User: The target is an ATP-cone domain-containing protein from the Microgenomates group.

Target sequence: MDLQVQKKDGTLQPFDRSKISAGVMRSGAGIEEAENVTGQVETWAQGAAQNGVVGATELRAKVLEVLKTVNPTAGTAFESYQKPVVEPVEPESQPQV

Starting antibody Fv: VH: QVQLVQSGAEVKKPGSSVKVSCKASGYTSTSYLVHWVRQAPGQGLEWMGIIFPSSSIAYYNQRFKGRVTITADESTSTAYMELSSLRSEDTAVYYCARNSESPLVIEYWGQGTLVTVSS VL: DIVMTQTPLSLSVTPGQPASISCRSSQSLLGNSGTNLLHWYLQKPGQSPQLLIYKGSNRASGVPDRFSGSGSGTDFTLKISRVEAEDVGVYYCMQERGVQMTFGQGTKLEIK

Structure prediction before any mutation:
Amino acid sequence: MDLQVQKKDGTLQPFDRSKISAGVMRSGAGIEEAENVTGQVETWAQGAAQNGVVGATELRAKVLEVLKTVNPTAGTAFESYQKPVVEPVEPESQPQV
Amino acid sequence: QVQLVQSGAEVKKPGSSVKVSCKASGYTSTSYLVHWVRQAPGQGLEWMGIIFPSSSIAYYNQRFKGRVTITADESTSTAYMELSSLRSEDTAVYYCARNSESPLVIEYWGQGTLVTVSS
Amino acid sequence: DIVMTQTPLSLSVTPGQPASISCRSSQSLLGNSGTNLLHWYLQKPGQSPQLLIYKGSNRASGVPDRFSGSGSGTDFTLKISRVEAEDVGVYYCMQERGVQMTFGQGTKLEIK
């Protein structure tokens, strides 16, 4: 059964490992740590889903919890990020003031 | 057996763009990451960027100042790297590479594509 | 960017003798899980790079046991216990601790 993520507006999207990993990399963790976080989160989501659905808010909270253990500095950066809409952004090519 | 087959060598003029393709064959999971790495003649390896094919999210080496675009087409198992505003120092062999699933580490490399930039 | 510094930049080795290549990083490559995010590649003449050692000390499939990796944090070593003619090429260390992956400059190994 394919996992779905329910967004705040009620719409469903497929669970996408690469979006989690890319979001973690935006916070400064490298690819191995990002994939480590994603694997743990996916295992949790499979157990926590109801009728194959996990809420986006709960998913984000779980990502943060795991990331703080794996890479505390990246966890702090992840916690501070205000998600504008859709996709994670590239971490270091970003807003140089 | 996993193979990465890249498009053929190219000769380009300064100021133009080049787009190199990288097709996985034999079998692959589209969940693997795709990297691009280049090597100027007589020089070392330089990482250019990475793409997550399923989401099309890419990260780039900032040294290219936005001249690189990496894309992927999951339906054809093909990734692309486009380098714009070419300069003579962009003359290099360009490699695509993919992570193995376990361990999660770059293990599969394409044969390389020579791009020559000359006036 | 994490700077990777290899020494020496070239080696000339008599067959059957040992070789040792050092790689130092400007920042620790040891992740919180205890994994060193440092890999070694060999590029033989005219070939694409091939993985030798991953995560500091693990030999990739098919790599002979005369190759070994050691070290942790910022200081890593690749050793070849007895150099053979097929070992000729350029050896690179590479880190993936940060988003910006970087390679060392390479160490060219030649046979005397």

Reply: All structures and outcomes here are computed predictions, with no experimental check.

User: With each chain numbered sequentially, predict the consequence of VH L104Y with VL N32I and V99S for target engagement.

Reply: Probably stronger engagement, so this mutant becomes the baseline. VL Asn32 meets only target Val70, whereas Ile32 also lies against Glu32, Glu33 and Asn36, its backbone hydrogen-bonding to Glu32. The pose shifts, and VL Ser33 bonds to that glutamate too. VH Tyr104 adds target Ile31 to the leucine's Glu35 contact, while VL Ser99 keeps target Gly28 but leaves Met25. Broader packing may explain the gain, though no single mutation can be credited.

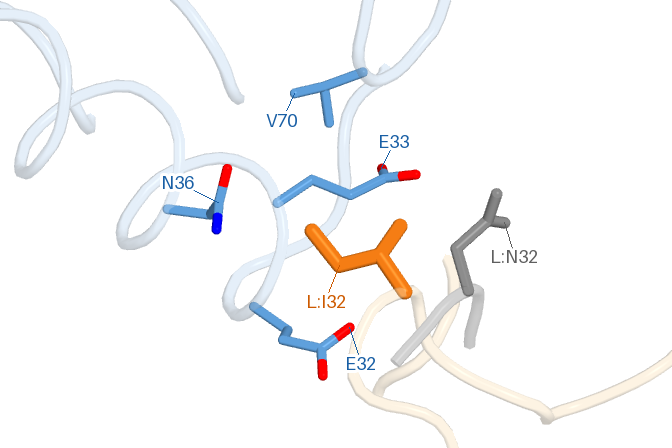
VL N32I beside target Glu32, Glu33, Asn36 and Val70, with the old side chain gray, the new one orange and target residues blue. The close-ups each come from a single predicted structure, whose polar contacts are dashed; the text counts only contacts that most of the models share.

User: What happens to binding in the VH F52N and S54L mutant?

Reply: It likely drops sharply. VH Phe52 covers target Ser18, Ser21, Ala22 and Met25 along a helix, and VH Ser54 hydrogen-bonds to Ser18. The mutant cannot be placed reliably, so blaming the missing ring and hydroxyl is only an inference.

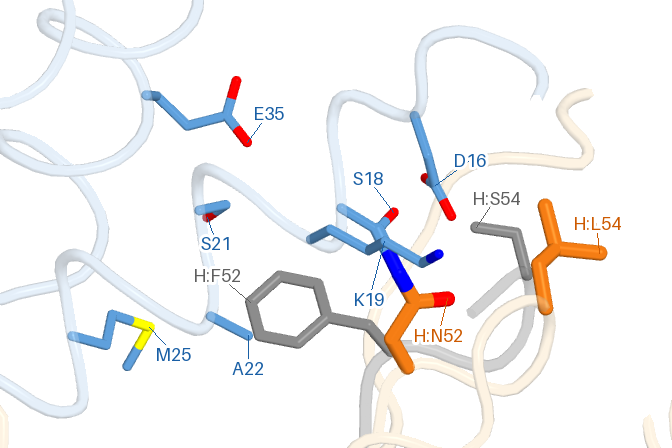
VH F52N and S54L near target Ser18, Ser21, Ala22 and Met25.

User: What do VH F52Q and VL G98S do to affinity?

Reply: They are predicted to lower it greatly. Of the phenylalanine's target contacts, VH Gln52 retains just Ser18, suggesting that a flexible amide cannot replace the flat ring. VL Ser98, like the glycine, only grazes the target. The binder also moves, loosening the contacts of VL Ile32 and Ser33 with target Glu32.

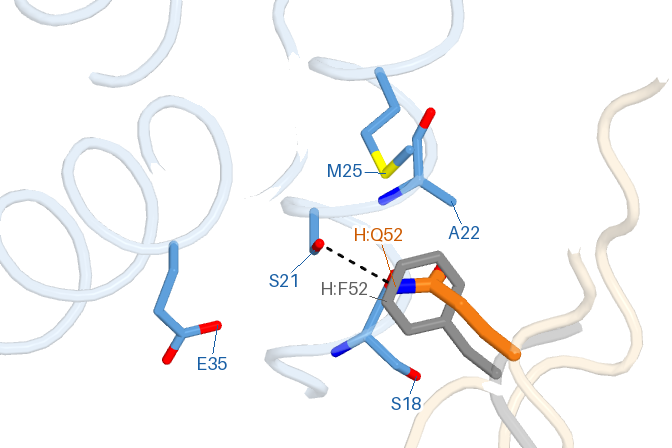
VH F52Q with target Ser18, Ser21, Ala22 and Met25.

User: If the VH F52P, S55Y and Y59A mutant were made, would it lose grip on the target?

Reply: Yes, its predicted grip would be far looser. VH Pro52 reaches only target Ser18, and VH Tyr55 gives up the serine's hydrogen bond to that residue. VH Ala59 loses the tyrosine's packing against target Met25 and Arg26. Together they probably strip away too much of CDR-H2's hold on the helix.

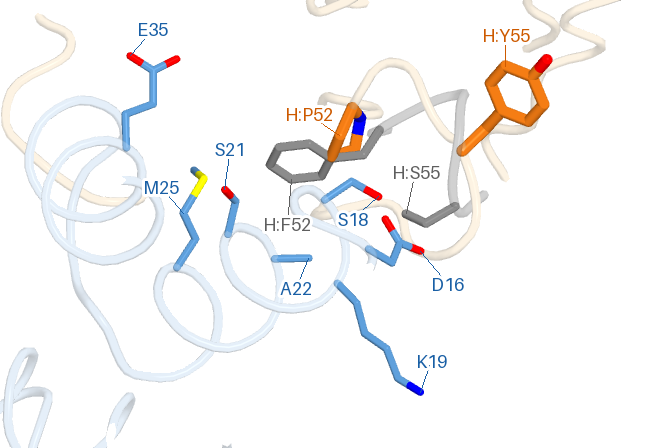
VH F52P and S55Y near target Ser18, Ala22 and Met25.

User: VH F52R and I57T with VL I32V: good idea or bad idea for binding?

Reply: Bad idea by the prediction; binding falls steeply. No trustworthy pose emerges, so the new contacts are unknown. All three mutations alter hydrophobic side chains at the interface, including VH Ile57 against target Lys19 and Ala22, and their effects cannot be separated.

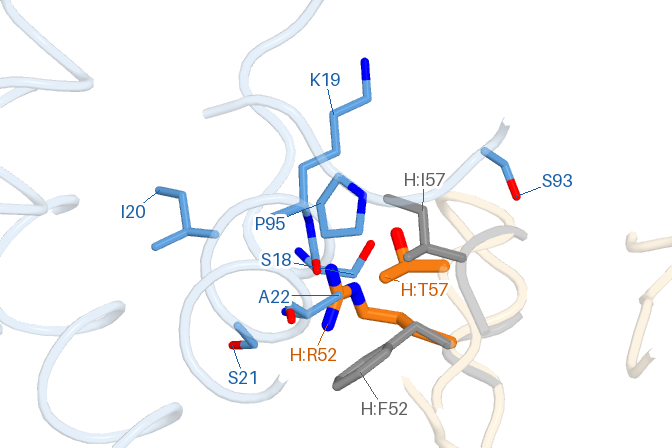
VH F52R and I57T, overlaid on the baseline pose, near target Ser18, Lys19 and Ala22.

User: Do VH Y104K and VL I32S give better affinity than the baseline has?

Reply: No, poorer predicted affinity. VH Lys104 finds no lasting partner where the tyrosine rests on target Ile31 and Glu35. VL Ser32 hydrogen-bonds to the backbone of target Val70 but abandons Glu32, Glu33 and Asn36. In the shifted pose, VL Lys55 gains a salt bridge to target Glu32, apparently too little to repay the lost packing and VL Ser33 hydrogen bonds.

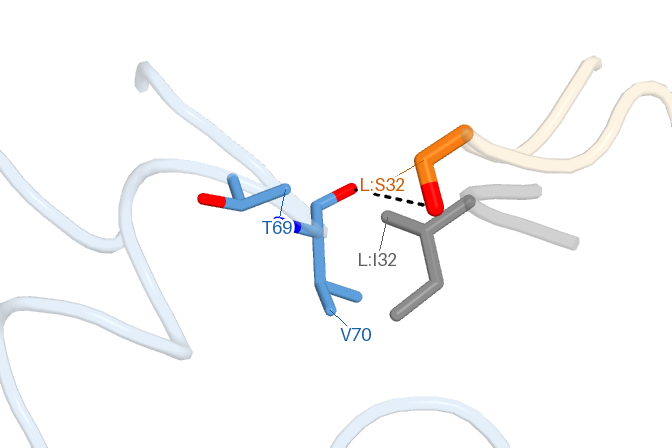
VL I32S beside target Thr69 and Val70, with the old binder overlaid on the new pose.

User: Predict the consequence of VH A58Q and VL I32K for target engagement.

Reply: Probably weaker engagement. Lysine might seem suited to target Glu32 and Glu33, yet VL Lys32 leaves them and lies against Val70 and Pro72. The pose changes, and VL Ser33 again loses its bonds to target Glu32. VH residue 58 makes no consistent contact before or after, so the lysine is the likelier cause.

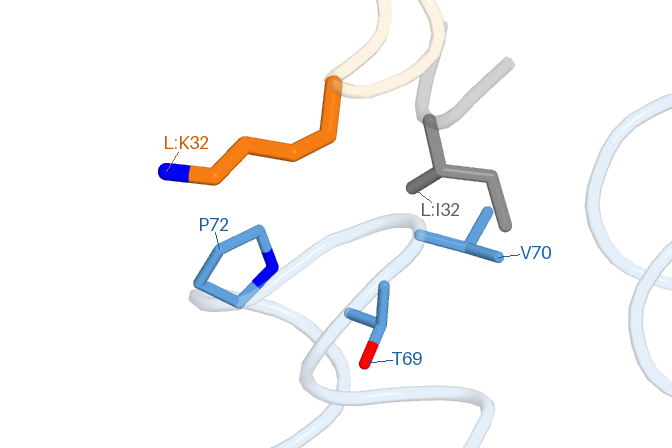
VL I32K beside target Thr69, Val70 and Pro72, with the old binder overlaid on the new pose.

User: What happens to binding with VL I32L, E96D and R97K?

Reply: It likely stays put, and the baseline is unchanged. VL Leu32 reproduces the isoleucine's contacts, as a similar hydrophobic side chain might, and VL Asp96 remains at the fringe like the glutamate. VL Lys97 loses the arginine's salt bridge to target Glu33, and VL Ser33 its bonds to target Glu32, which suggests these polar links are dispensable here.

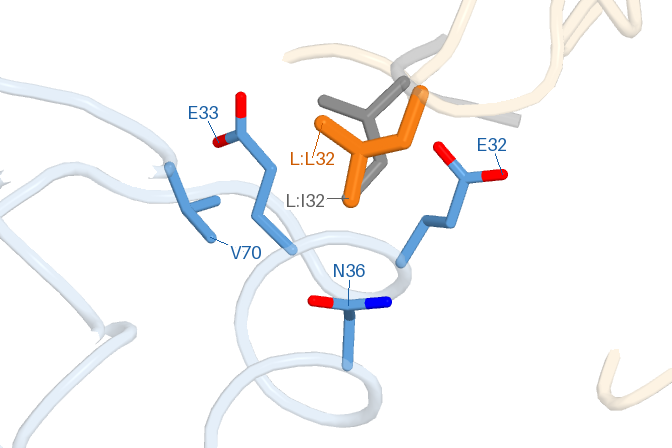
VL I32L with target Glu32, Glu33, Asn36 and Val70.

User: What do VH V34I, F52Y and S55D do to affinity?

Reply: They lower the computed affinity substantially. VH Tyr52 keeps the phenylalanine's contacts, and VH residue 34 has no stable contact either way. VH Asp55 touches target Lys19, but forfeits the hydrogen bond to Ser18 and brings negative charge close to Asp16. Repulsion is plausible, although the tyrosine's added hydroxyl could also cost something.

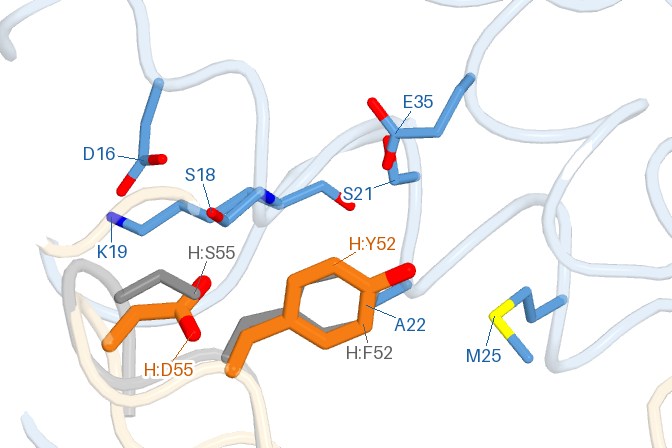
VH F52Y and S55D near target Asp16, Ser18, Lys19 and Met25.

User: Would a mutant with VH I57A plus VL G31Y and I32L lose grip?

Reply: Yes, its grip is expected to loosen greatly. VL Tyr31 takes over target Glu32, Glu33 and Asn36, while VL Leu32 merely brushes Asn36, as though crowded out by the ring. VL Ser33 loses its bonds to target Glu32, which now lies near the like-charged VL Glu96. VH Ala57 also sheds the isoleucine's packing on target Lys19 and Ala22.

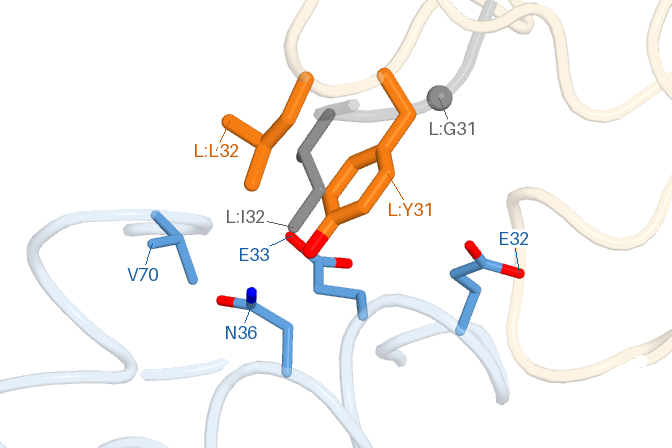
VL G31Y and I32L with target Glu32, Glu33, Asn36 and Val70.

User: VH S56N and I57W: good idea or bad idea for binding?

Reply: Bad idea; modelled binding drops. VH Trp57 keeps target Ala22 but trades Lys19 for Arg26, Ser93 and Pro95, while VH Leu33 loses target Ile31. VH residue 56 has no regular partner in either form. The bulky indole may fit less well despite its longer reach.

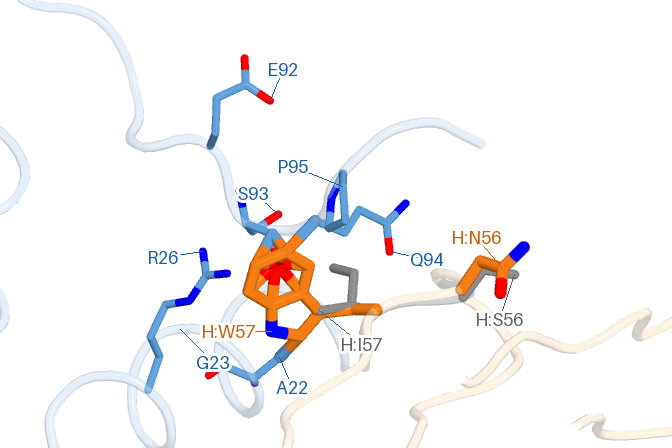
VH S56N and I57W near target Ala22, Arg26, Ser93 and Pro95.

User: Do VH I57A and VL E96N give better affinity than the baseline has?

Reply: Yes, better predicted affinity, and both join the baseline. VL Asn96 settles against target Ile31, which the glutamate only skims, and removing a negative charge near target Glu32 may help. VH Ala57 makes lighter contact than the isoleucine, grazing target Ser18 and Ala22. That alanine appears in both a weaker and a stronger mutant, so its own contribution is unclear.

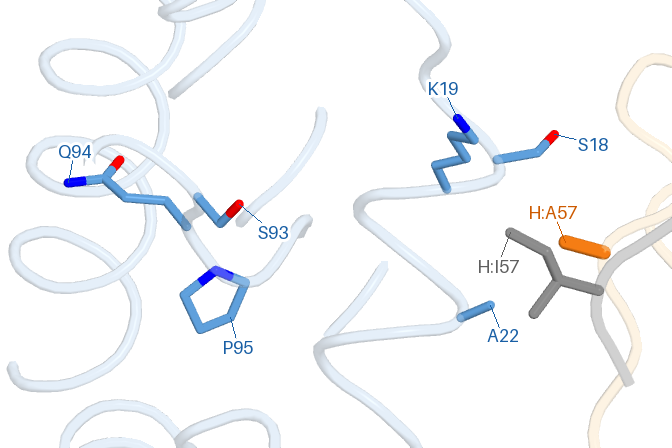
VH I57A beside target Ser18, Lys19 and Ala22.

User: Predict the consequence of VH F52W and S55G for target engagement.

Reply: Probably stronger engagement, making this the new baseline. VH Phe52 in the preceding baseline covers target Ser18, Ser21 and Ala22. Tryptophan keeps those, extends to Met25 and Ile31, and hydrogen-bonds to Glu35: its indole offers both a wider surface and an NH donor. VH Gly55 surrenders the serine's bond to target Ser18, but may give the larger ring room to settle.

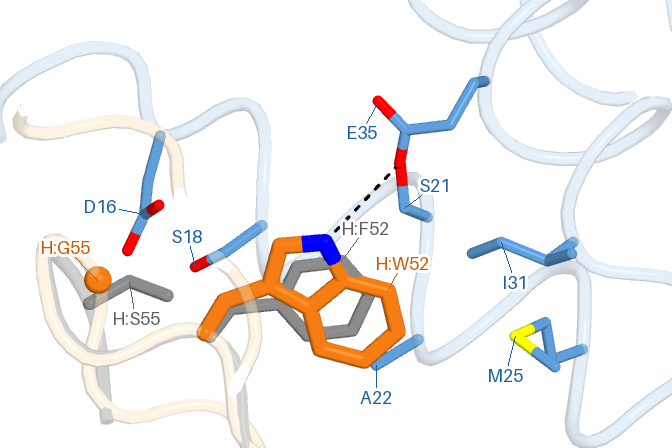
VH F52W and S55G near target Ser18, Met25, Ile31 and Glu35, with the old binder overlaid on the new pose.

User: What happens to binding with VH W52F plus VL I32S and S99T?

Reply: It likely goes far down. VH Phe52 loses target Ile31 and the Glu35 hydrogen bond, and VH Tyr104 also slips off Ile31. VL Ser32 keeps only faint contact with target Glu33 and Val70, while VL Thr99 still meets Gly28. The damage probably comes from thinning two major contact patches at once.

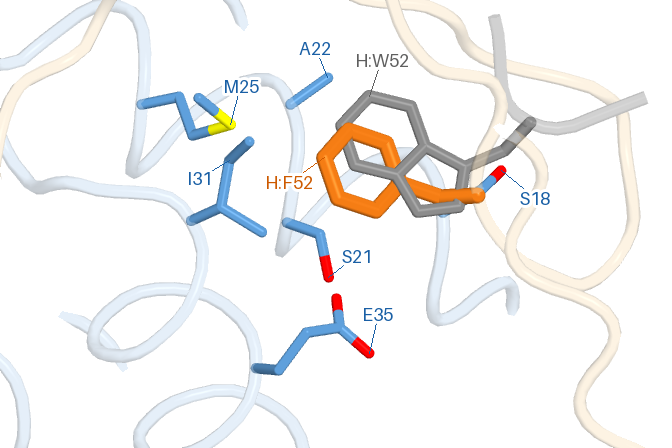
VH W52F with target Met25, Ile31 and Glu35.

User: What do VH Y59R and Y104N do to affinity?

Reply: They are expected to lower it. VH Arg59 retains target Met25 and Arg26 and adds Ala22 and a salt bridge to Glu92, but puts positive charge beside Arg26. VH Asn104 loses the tyrosine's contacts with target Ile31, Glu32 and Glu35. As the pose shifts, the backbone bond from VH Ala58 to target Arg26 also goes. These costs seem to outweigh the new ion pair.

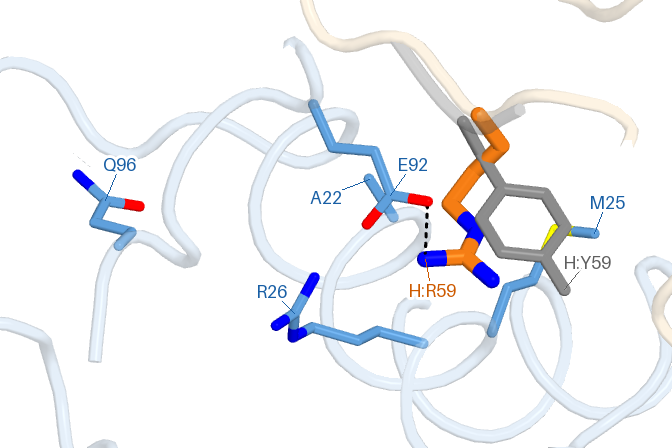
VH Y59R near target Ala22, Met25, Arg26 and Glu92.

User: If the VH G55S and VL S99V mutant were made, would it lose grip?

Reply: Yes, its predicted grip would loosen. Both reversions gain contacts locally: VH Ser55 bonds to target Ser18 and touches Lys19, and VL Val99 adds target Met25 and Ala29. However, VH Trp52 loses target Ile31 and its Glu35 bond, and VH Ile50 loses Met25. One or both smaller residues may therefore help by letting other side chains seat well.

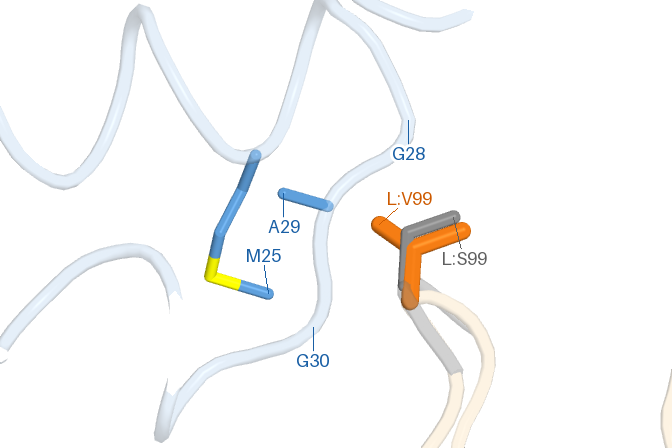
VL S99V beside target Met25, Gly28, Ala29 and Gly30.

User: Which design comes out best overall?

Reply: The baseline carrying VH F52W, S55G, I57A and L104Y with VL N32I, E96N and V99S. It is predicted to bind far better than the starting Fv, with a confidently modelled interface.

Its sequence: VH: QVQLVQSGAEVKKPGSSVKVSCKASGYTSTSYLVHWVRQAPGQGLEWMGIIWPSGSAAYYNQRFKGRVTITADESTSTAYMELSSLRSEDTAVYYCARNSESPYVIEYWGQGTLVTVSS VL: DIVMTQTPLSLSVTPGQPASISCRSSQSLLGISGTNLLHWYLQKPGQSPQLLIYKGSNRASGVPDRFSGSGSGTDFTLKISRVEAEDVGVYYCMQNRGSQMTFGQGTKLEIK

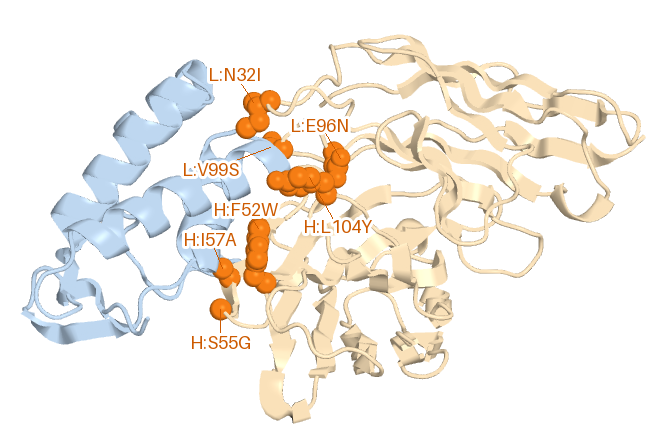
The whole final complex, with the target pale blue, the binder pale orange and side chains that differ from the start as orange spheres.

User: What does this target want from a binder?

Reply: The predictions favor broad packing over added charge, though every mutation is judged in combination. They favor tryptophan at VH 52, spanning target Ser18 to Met25 and reaching Ile31 and Glu35. Tyrosines suit VH 104, against target Ile31 and Glu35, and VH 59, against target Met25 and Arg26. VL 32 does best with isoleucine, or possibly leucine, across target Glu32, Glu33, Asn36 and Val70.

Around these anchors, they favor small residues at VH 55, VH 57 and VL 99, and neutral asparagine at VL 96. They disfavor replacing the anchors with small polar or charged side chains, adding bulky rings at VH 57 or VL 31, and placing like charges beside target Asp16, Arg26 or Glu32.